Student: The target is D,D-heptose 1,7-bisphosphate phosphatase, from bacteria.
Target sequence: MKEQLRRAVFLDRDGVLNRAIVKNGTPHPPATLAELEIVPDASKALEALRAAGFLLIGVTNQPDVARGTQRREVVEAINAALLAVLPLQEMLVCYHDDQDGCDCRKPLPGLLIQAAARYGIDLPLSFMIGDRWKDVETGRRAGCTTVLIGCGYEEMRPDIASDYTAHSLSEAAVRILSRSNAEGGTV
Starting minibinder, the first incumbent: MRRRRRRRRRRFDRRWNERVLRFMILALKLLAEEFEKGDDDGPSEAFIELAESFFRYLAILIRRRQQ

In silico complex, binder last:
């Protein structure tokens, strides 16, 4: 009965789908729609993954909403732009801060697990792409293969290693497709 | 072959239209708020930047529909 499970690529938003705003070596989300800059290779990379049969699901922490330093409406407008431009199935958001005790804020795997139940996703055959250690750990806890996009931020957690690294979303997509073809397409 | 492409295009257009509409609704609400912050000297810089961003993404979306 579970033989029809889907494969997915889960993607962080800021630093992966759109450029992060780097302040003092630390990445931040765009504060306004005007600051939104979608990564130039995102459409092409994501269309290649979609054409190969992957569900594409954005997953993002937006704790500034709980902190009162960002408006939920601005987050949703940015997400609506990404959903309109990019071939994403959905954008999943955790609006909680560390103190809220939720189960969805990365590095917890709750959003990935919820998506898997909703869409019938086989997590071991799926991927998580991010630019921070929390993304890698989220993917690992959910049982996904992990891909880290290196961006030169503050020092990474050396005890948390991804399965693959890439310099861009395009490179990450090529790596995923090469792995998928080697396991399924070449035989 | 032509029938399959026509059905795919209509389904894509419907979902695409819904996503464009949602973007427009959310962005225009933010634009209206910024417009209200203007005064006798005209619209704020924040309104102008937001308006430029809105039209930039709208143009991208319209061009992609035609492609």
């Amino acid at each position: 009965m579970k033989e029809q499970l889907r494969r997915a690529v889960f993607l962080d938003r800021d630093g992966v789908l759109n450029r992060a705003i780097v302040k003092n070596g630390t990445p931040h989300p765009p504060a306004t729609l005007a600051e939104l800059e979608i990564v130039p290779d995102a459409s092409k990379a994501l269309e290649a993954l979609r054409a190969a049969g992957f569900l594409l699901i954005g997953v993002t922490n937006q704790p500034d909403v709980a902190r009162g330093t960002q408006r939920r409406e601005v987050v949703e407008a940015i997400n609506a732009a990404l959903l309109a431009v990019l071939p994403l199935q959905e954008m999943l958001v955790c609006y909680h801060d560390d103190q809220d005790g939720c189960d969805c804020r990365k590095p917890l795997p709750g959003l990935l697990i919820q998506a898997a139940a909703r869409y019938g996703i086989d997590l071991p055959l799926s991927f998580m792409i991010g630019d921070r250690w929390k993304d890698v750990e989220t993917g690992r806890r959910a049982g996904c293969t992990t891909v880290l996009i290196g961006c030169g931020y503050e020092e990474m957690r050396p005890d948390i290693a991804s399965d693959y690294t890439a310099h861009s979303l395009s490179e990450a997509a090529v790596r995923i497709l090469s792995r998928s073809n080697a396991e399924g397409g070449t035989v | 072959m032509r029938r399959r492409r026509r059905r795919r295009r209509r389904r894509f257009d419907r979902r695409w239209n819904e996503r464009v509409l949602r973007f427009m609704i959310l962005a225009l609400k933010l634009l209206a708020e910024e417009f209200e912050k203007g005064d006798d000297d005209g619209p704020s810089e924040a309104f102008i930047e937001l308006a430029e961003s809105f039209f930039r993404y709208l143009a991208i979306l319209i061009r992609r529909r035609q492609q």
Structures and outcomes here are all computed: each verdict reflects how good an interface is predicted to be, not a measured affinity. The first mutant is K29H + E33W, with both edits in the binder's helix 1. How does it fare?

Tutor: It is predicted to be strongly deleterious, so the incumbent stays. Binder Glu33 forms a salt bridge with target Arg71, while Lys29 has no steady contact. In the mutant, the model no longer places the binder with confidence. Trp33 is uncharged and cannot replace that salt bridge, which may be part of the reason, though K29H changes too.

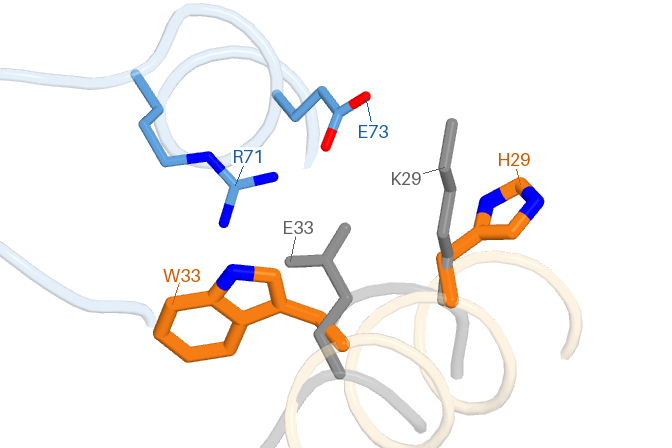
Binder edits E33W and K29H laid onto the earlier design's pose, with old side chains gray, new ones orange, and target Arg71 and Glu73 blue. Each close-up shows one of several predicted models, with close polar atoms joined by dashes; only those that persist from model to model count as bonds in the text.

Student: Next is R56A + R64Q, in helix 2 of the binder.

Tutor: Predicted binding is far weaker, and neither edit is kept. In the incumbent, Arg56 only grazes target Ala34 and Leu36. Arg64 does more, with hydrogen bonds to Ser43 and to the backbone of Val85. The mutant has no reliable docked arrangement, and the contacts alone don't show which edit is responsible.

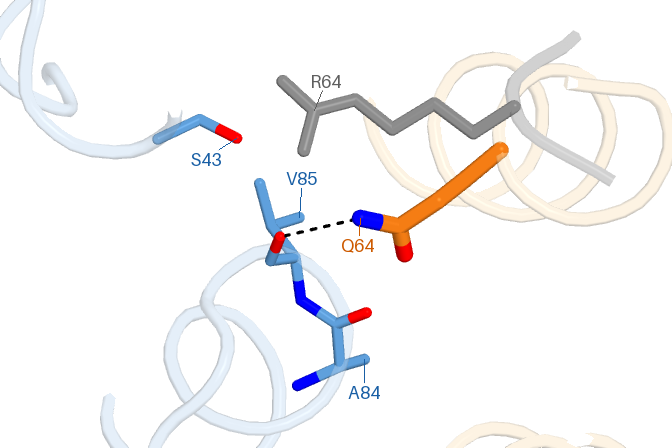
Binder edit R64Q near target Ser43, Ala84 and Val85.

Student: What about R22Q + F23P, back in helix 1?

Tutor: A large predicted loss; the incumbent stands. Arg22 pairs with target Glu76 in a salt bridge, and Phe23 sits against Leu33, Ala80 and Ala81. With the edits, the predicted complex falls apart. Gln22 has no charge to offer Glu76, and proline fits poorly inside a helix, so either edit could plausibly do harm.

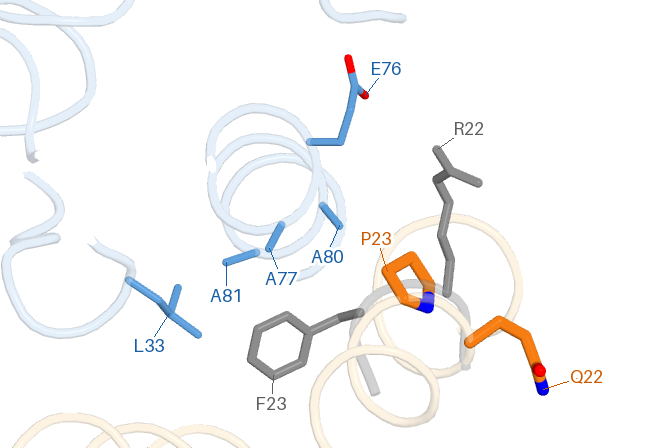
Binder edits F23P and R22Q laid onto the earlier design's pose, with target Leu33, Glu76, Ala77, Ala80 and Ala81.

Student: And R19K + L30I, also in helix 1? Both look like mild swaps.

Tutor: The mutant is expected to bind much more weakly, so neither edit is carried forward. Arg19 hydrogen-bonds to the backbone of target Leu83, Leu88 and Gln89 and packs against Leu83 and Ala84. Lys19 keeps only the packing on Ala84. Arg15 also loses its hydrogen bond to the backbone of Gln89, while Tyr57 gains packing on Leu33. Ile30 still covers Val74, as Leu30 did, so the lost hydrogen bonds are the likelier cause, though the edits aren't separated.

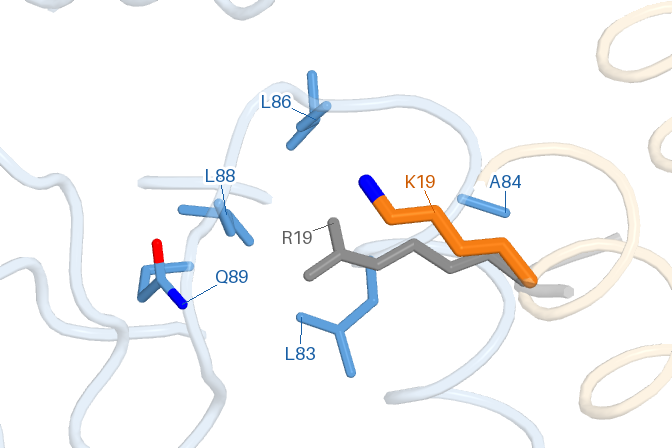
Binder edit R19K near target Leu83, Ala84, Leu86, Leu88 and Gln89.

Student: Now L28M in helix 1 + Y57L in helix 2.

Tutor: This pair is predicted to be neutral, and the incumbent is retained. Residue 28 has no steady target contact before or after. Tyr57 hydrogen-bonds to the backbone of target Leu36 and packs on Leu36 and Ile38; Leu57 gives that up and rests on Leu33 instead. Arg15 loses its hydrogen bond to Gln89's backbone, and Arg64 gains packing on Val85. Leucine probably copes because its surroundings are largely nonpolar.

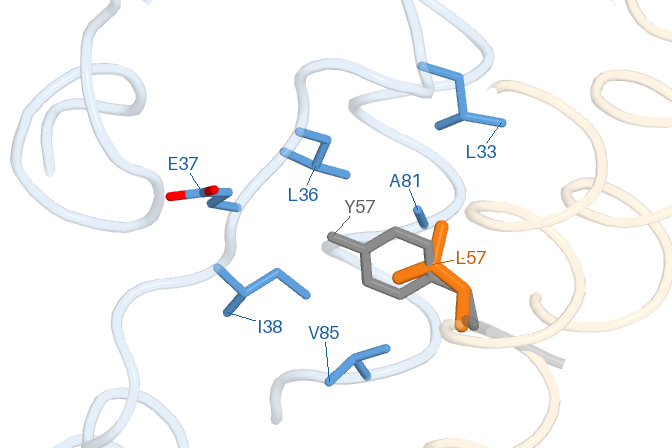
Binder edit Y57L near target Leu33, Leu36, Glu37, Ile38, Ala81 and Val85.

Student: How does L30S + L50I do, with one edit in each helix?

Tutor: It is expected to reduce affinity severely, so the incumbent doesn't change. Leu30 packs on target Val74, and Leu50 on Leu33. The mutant gives no trustworthy binding pose. Serine is small and polar, a poor match for Val74, whereas isoleucine stays nonpolar. That makes L30S the more natural suspect, but not a proven one.

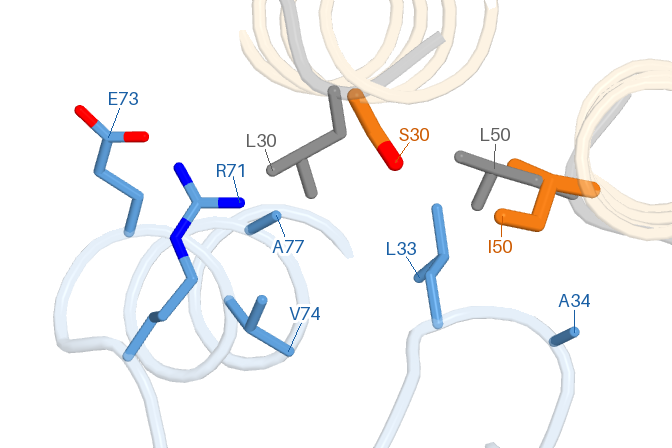
Binder edits L30S and L50I laid onto the earlier design's pose, with target Leu33, Ala34, Arg71, Glu73, Val74 and Ala77.

Student: Then Y57F + R64N, both in helix 2.

Tutor: These edits are predicted to be beneficial, and the mutant becomes the new incumbent, carrying Phe57 and Asn64. Phe57 lacks the hydroxyl, so the hydrogen bond to Leu36's backbone goes, but the ring still packs on target Leu36 and Ile38 and now reaches Ala81. Asn64 drops the hydrogen bond to Ser43 and keeps the one to Val85's backbone. A fully nonpolar ring may suit this greasy patch better, though the credit can't be divided between the edits.

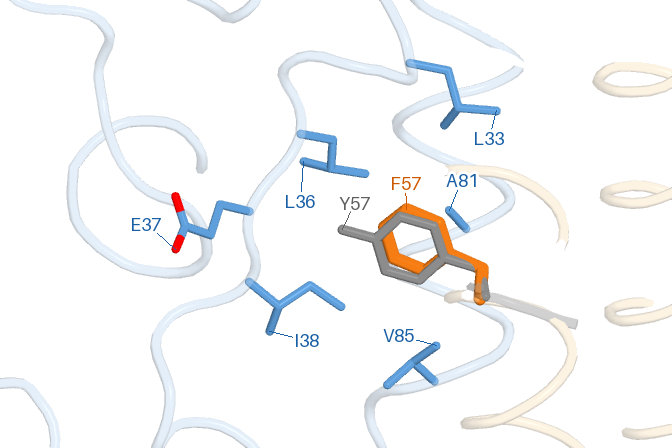
Binder edit Y57F near target Leu33, Leu36, Glu37, Ile38, Ala81 and Val85.

Student: On that new incumbent, what do R19V in helix 1 + L61V in helix 2 do?

Tutor: The predicted loss is large, and both edits are dropped. Arg19 holds the backbone of target Leu83, Leu88 and Gln89, and Leu61 packs on Ala84 and Val85. The mutant's placement on the target is no longer dependable. Valine's side chain cannot hydrogen-bond, so R19V probably costs something, but L61V may contribute.

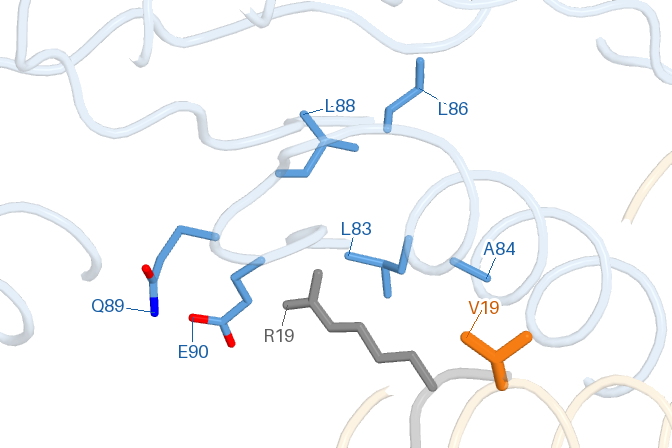
Binder edit R19V laid onto the earlier design's pose, with target Leu83, Ala84, Leu86, Leu88, Gln89 and Glu90.

Student: L61V comes up again, this time with E33I in helix 1.

Tutor: Predicted binding is again much weaker, and the incumbent survives. Ile33 merely brushes target Arg71, where Glu33 had a salt bridge. Val61 still packs on Ala84 but loses Val85, and Arg19 loses its packing on Ala84. An uncharged side chain can't pair with Arg71, which likely hurts, yet the share due to L61V stays open.

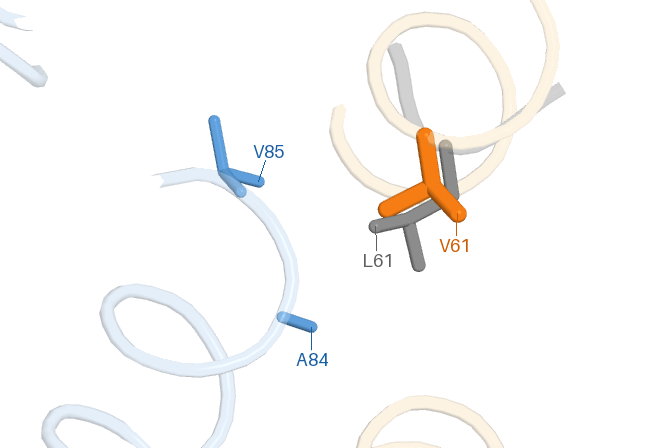
Binder edit L61V near target Ala84 and Val85.

Student: Next, S53A + L61A, both in helix 2.

Tutor: This mutant is predicted to bind more tightly, so it takes over as the incumbent, adding Ala53 and Ala61 to Phe57 and Asn64. Ser53 had a hydrogen bond to the backbone of target Leu33 and packed on Ala34; Ala53 loses the bond but packs on both residues. Ala61 keeps Ala84 and gives up Val85. Elsewhere, Arg15 gains a hydrogen bond to Gln89. Small nonpolar side chains may simply sit well against this surface, but the two edits can't be told apart.

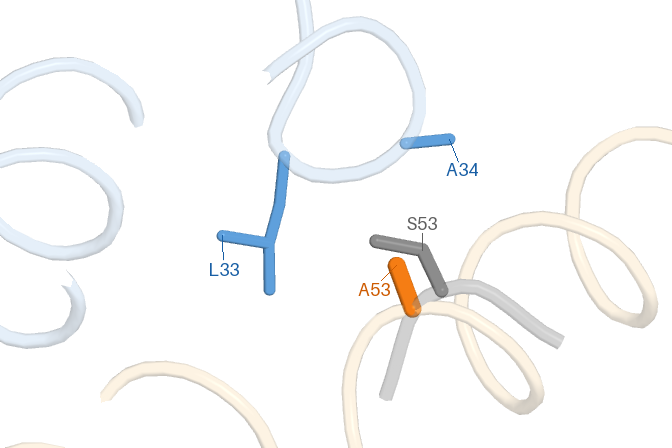
Binder edit S53A near target Leu33 and Ala34.

Student: Against this incumbent, how does R15Q + A27V in helix 1 compare?

Tutor: No real change is predicted, and the incumbent remains. Arg15's hydrogen bond to target Gln89 fades to a glancing touch with Gln15. Val27 packs on Leu33, which Ala27 only skims. Arg15's bond may be worth little, or the valine may make up for it.

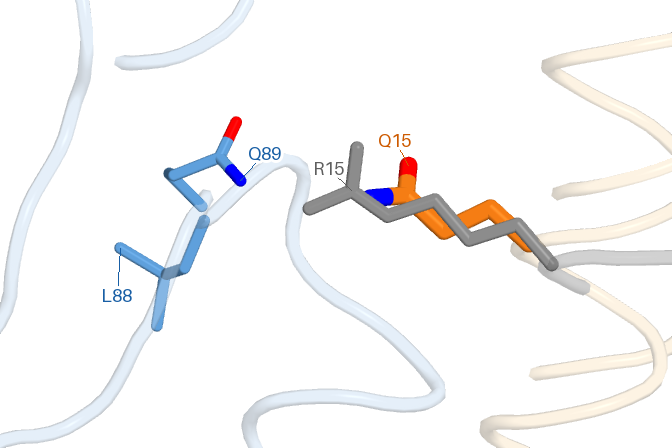
Binder edit R15Q near target Leu88 and Gln89.

Student: And with threonine at 27 instead, as R15Q + A27T?

Tutor: Neutral again by prediction, so nothing is carried forward. Gln15 has no lasting target contact, and Thr27 only skims Leu33 and Ala77. With no firm packing gained at 27, the idea that Arg15's hydrogen bond counts for little looks more likely.

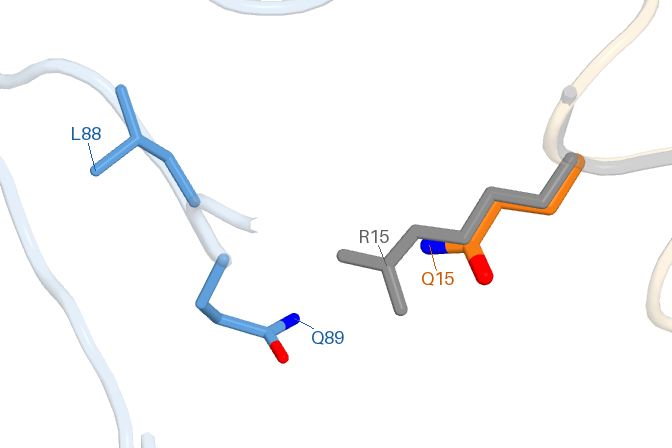
Binder edit R15Q, from the mutant with A27T, near target Leu88 and Gln89.

Student: What if R15Q is joined by W16F, also in helix 1?

Tutor: The mutant is predicted to match the incumbent, which stays in place. Gln15 again loses the hydrogen bond to target Gln89. Residue 16 lies at the edge of the interface, and Phe16 just grazes Ala84, as Trp16 did. One aromatic ring replacing another in so light a contact would be expected to matter little.

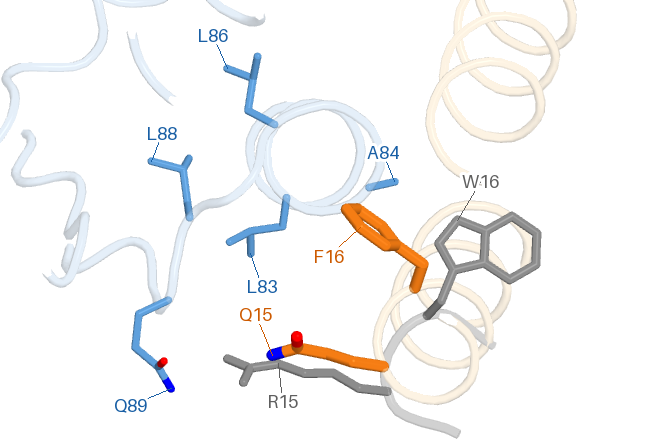
Binder edits W16F and R15Q near target Leu83, Ala84, Leu86, Leu88 and Gln89.

Student: Then R15Q + I60Q, the second edit being in helix 2?

Tutor: Affinity is expected to hold about level, and the incumbent is kept. Gln15 makes no stable target contact. Gln60 is polar, yet it still packs on target Val85 as Ile60 did, which may be why the swap is tolerated.

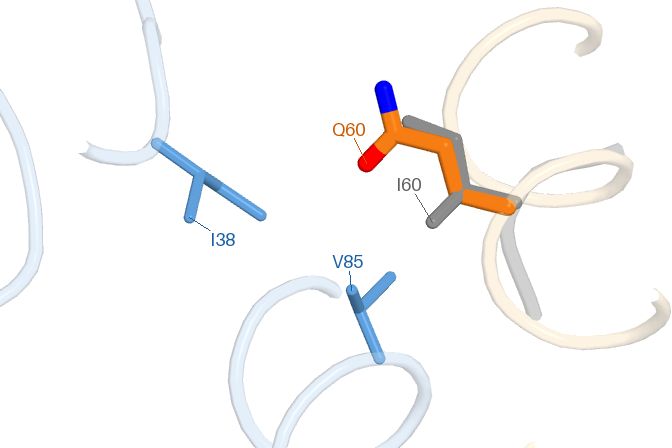
Binder edit I60Q near target Ile38 and Val85.

Student: Now R19N in helix 1 + F55L in helix 2.

Tutor: Predicted to be neutral; the incumbent holds. Asn19 keeps the hydrogen bond to target Leu83's backbone and the packing on Leu83, but loses the bonds to the backbone of Leu88 and Gln89. Arg15's bond to Gln89 goes too. Residue 55 has no steady target contact either way. The link to Leu83, which Lys19 and Val19 lacked, may be what matters most here.

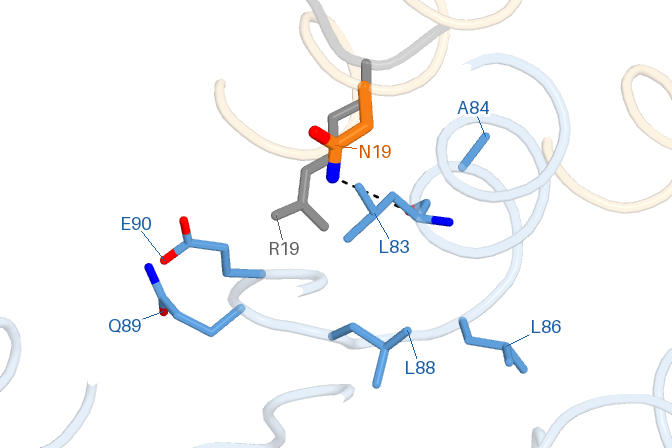
Binder edit R19N near target Leu83, Ala84, Leu86, Leu88, Gln89 and Glu90.

Student: Does R15Q + R19N, both in helix 1, change the picture?

Tutor: Hardly: predicted binding is about as strong as before, and the incumbent stays. Asn19 again holds on to Leu83, through its backbone and by packing. Gln15 this time hydrogen-bonds to the backbone of target Gln89. Losing positive charge at both positions seems tolerable while these polar links remain.

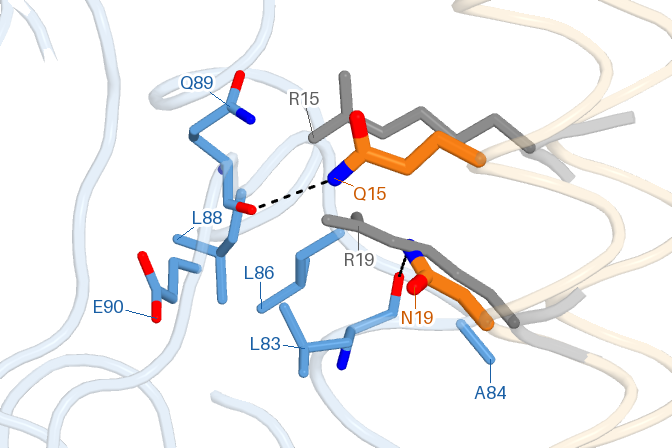
Binder edits R19N and R15Q near target Leu83, Ala84, Leu86, Leu88, Gln89 and Glu90.

Student: And R19N + F57L, the latter in helix 2?

Tutor: Neither a gain nor a loss is predicted, so Arg19 and Phe57 remain. Asn19 behaves as before. Leu57 still packs on target Leu33, Leu36 and Ile38, losing only Ala81. Ala61 gains Val85, while Ala53 loses Leu33. Leucine, being nonpolar too, appears to be a fair stand-in for phenylalanine.

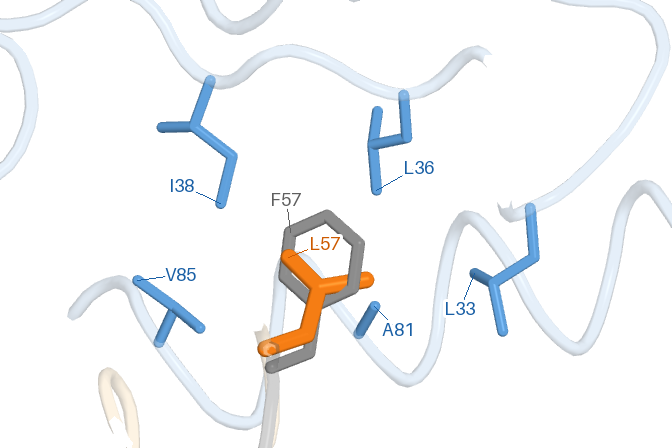
Binder edit F57L near target Leu33, Leu36, Ile38, Ala81 and Val85.

Student: How about E49G + F57V, both in helix 2?

Tutor: The prediction is neutral, and the incumbent is unchanged. Residue 49 only touches the edge of target Ala34 in either form. Val57 keeps Ala81 but loses Leu33, Leu36 and Ile38, and Ala53 loses Ala34. The contacts would suggest a loss, so they don't explain this result.

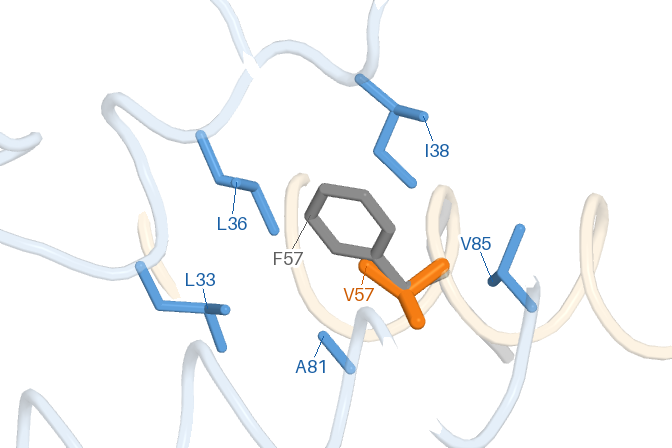
Binder edit F57V near target Leu33, Leu36, Ile38, Ala81 and Val85.

Student: Which design comes out on top, then?

Tutor: The best by prediction is the incumbent carrying Y57F + R64N + S53A + L61A, and it is predicted to bind more tightly than the start.
Final sequence: MRRRRRRRRRRFDRRWNERVLRFMILALKLLAEEFEKGDDDGPSEAFIELAEAFFRFLAIAIRNRQQ

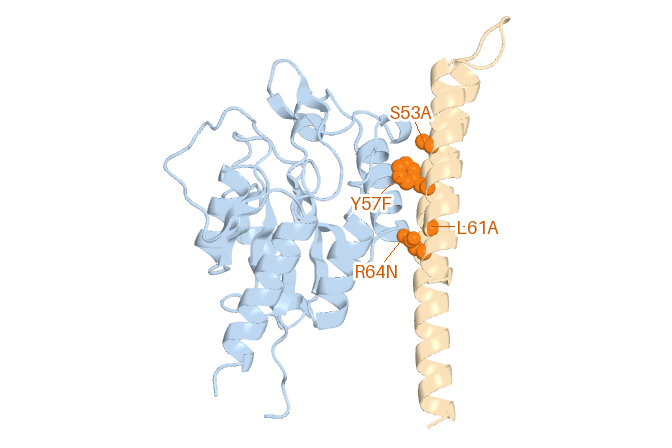
The whole final complex, with the target pale blue, the binder pale orange, and the side chains that differ from the start shown as orange spheres.

Student: So what does this target want from a binder?

Tutor: The predictions favor two helices laying nonpolar side chains over the target's Leu33, Leu36, Ile38, Val74, Ala81 and Ala84. Position 57 carries much of that: phenylalanine is in the best design, and leucine and valine are tolerated. Small alanines suit 53 and 61. Leu30 and Leu50 are best left nonpolar, since the mutant with Ser30 fared badly, though L50I came with it.

Around that core, charge and hydrogen bonding count. Glu33 faces Arg71, and both mutants that removed its charge lost heavily, each alongside another edit. Arg22 likewise faces Glu76, but was tested only together with F23P. Position 19 needs a side chain that can hydrogen-bond to Leu83's backbone: arginine and asparagine do, while the mutants with lysine or valine lost that bond and fared far worse, again with partner edits. Position 15 is forgiving.

Avoid proline within helix 1, uncharged residues at 33, and polar ones facing Val74. Treat valine at 61 with caution: it appears in two poor mutants, but never alone.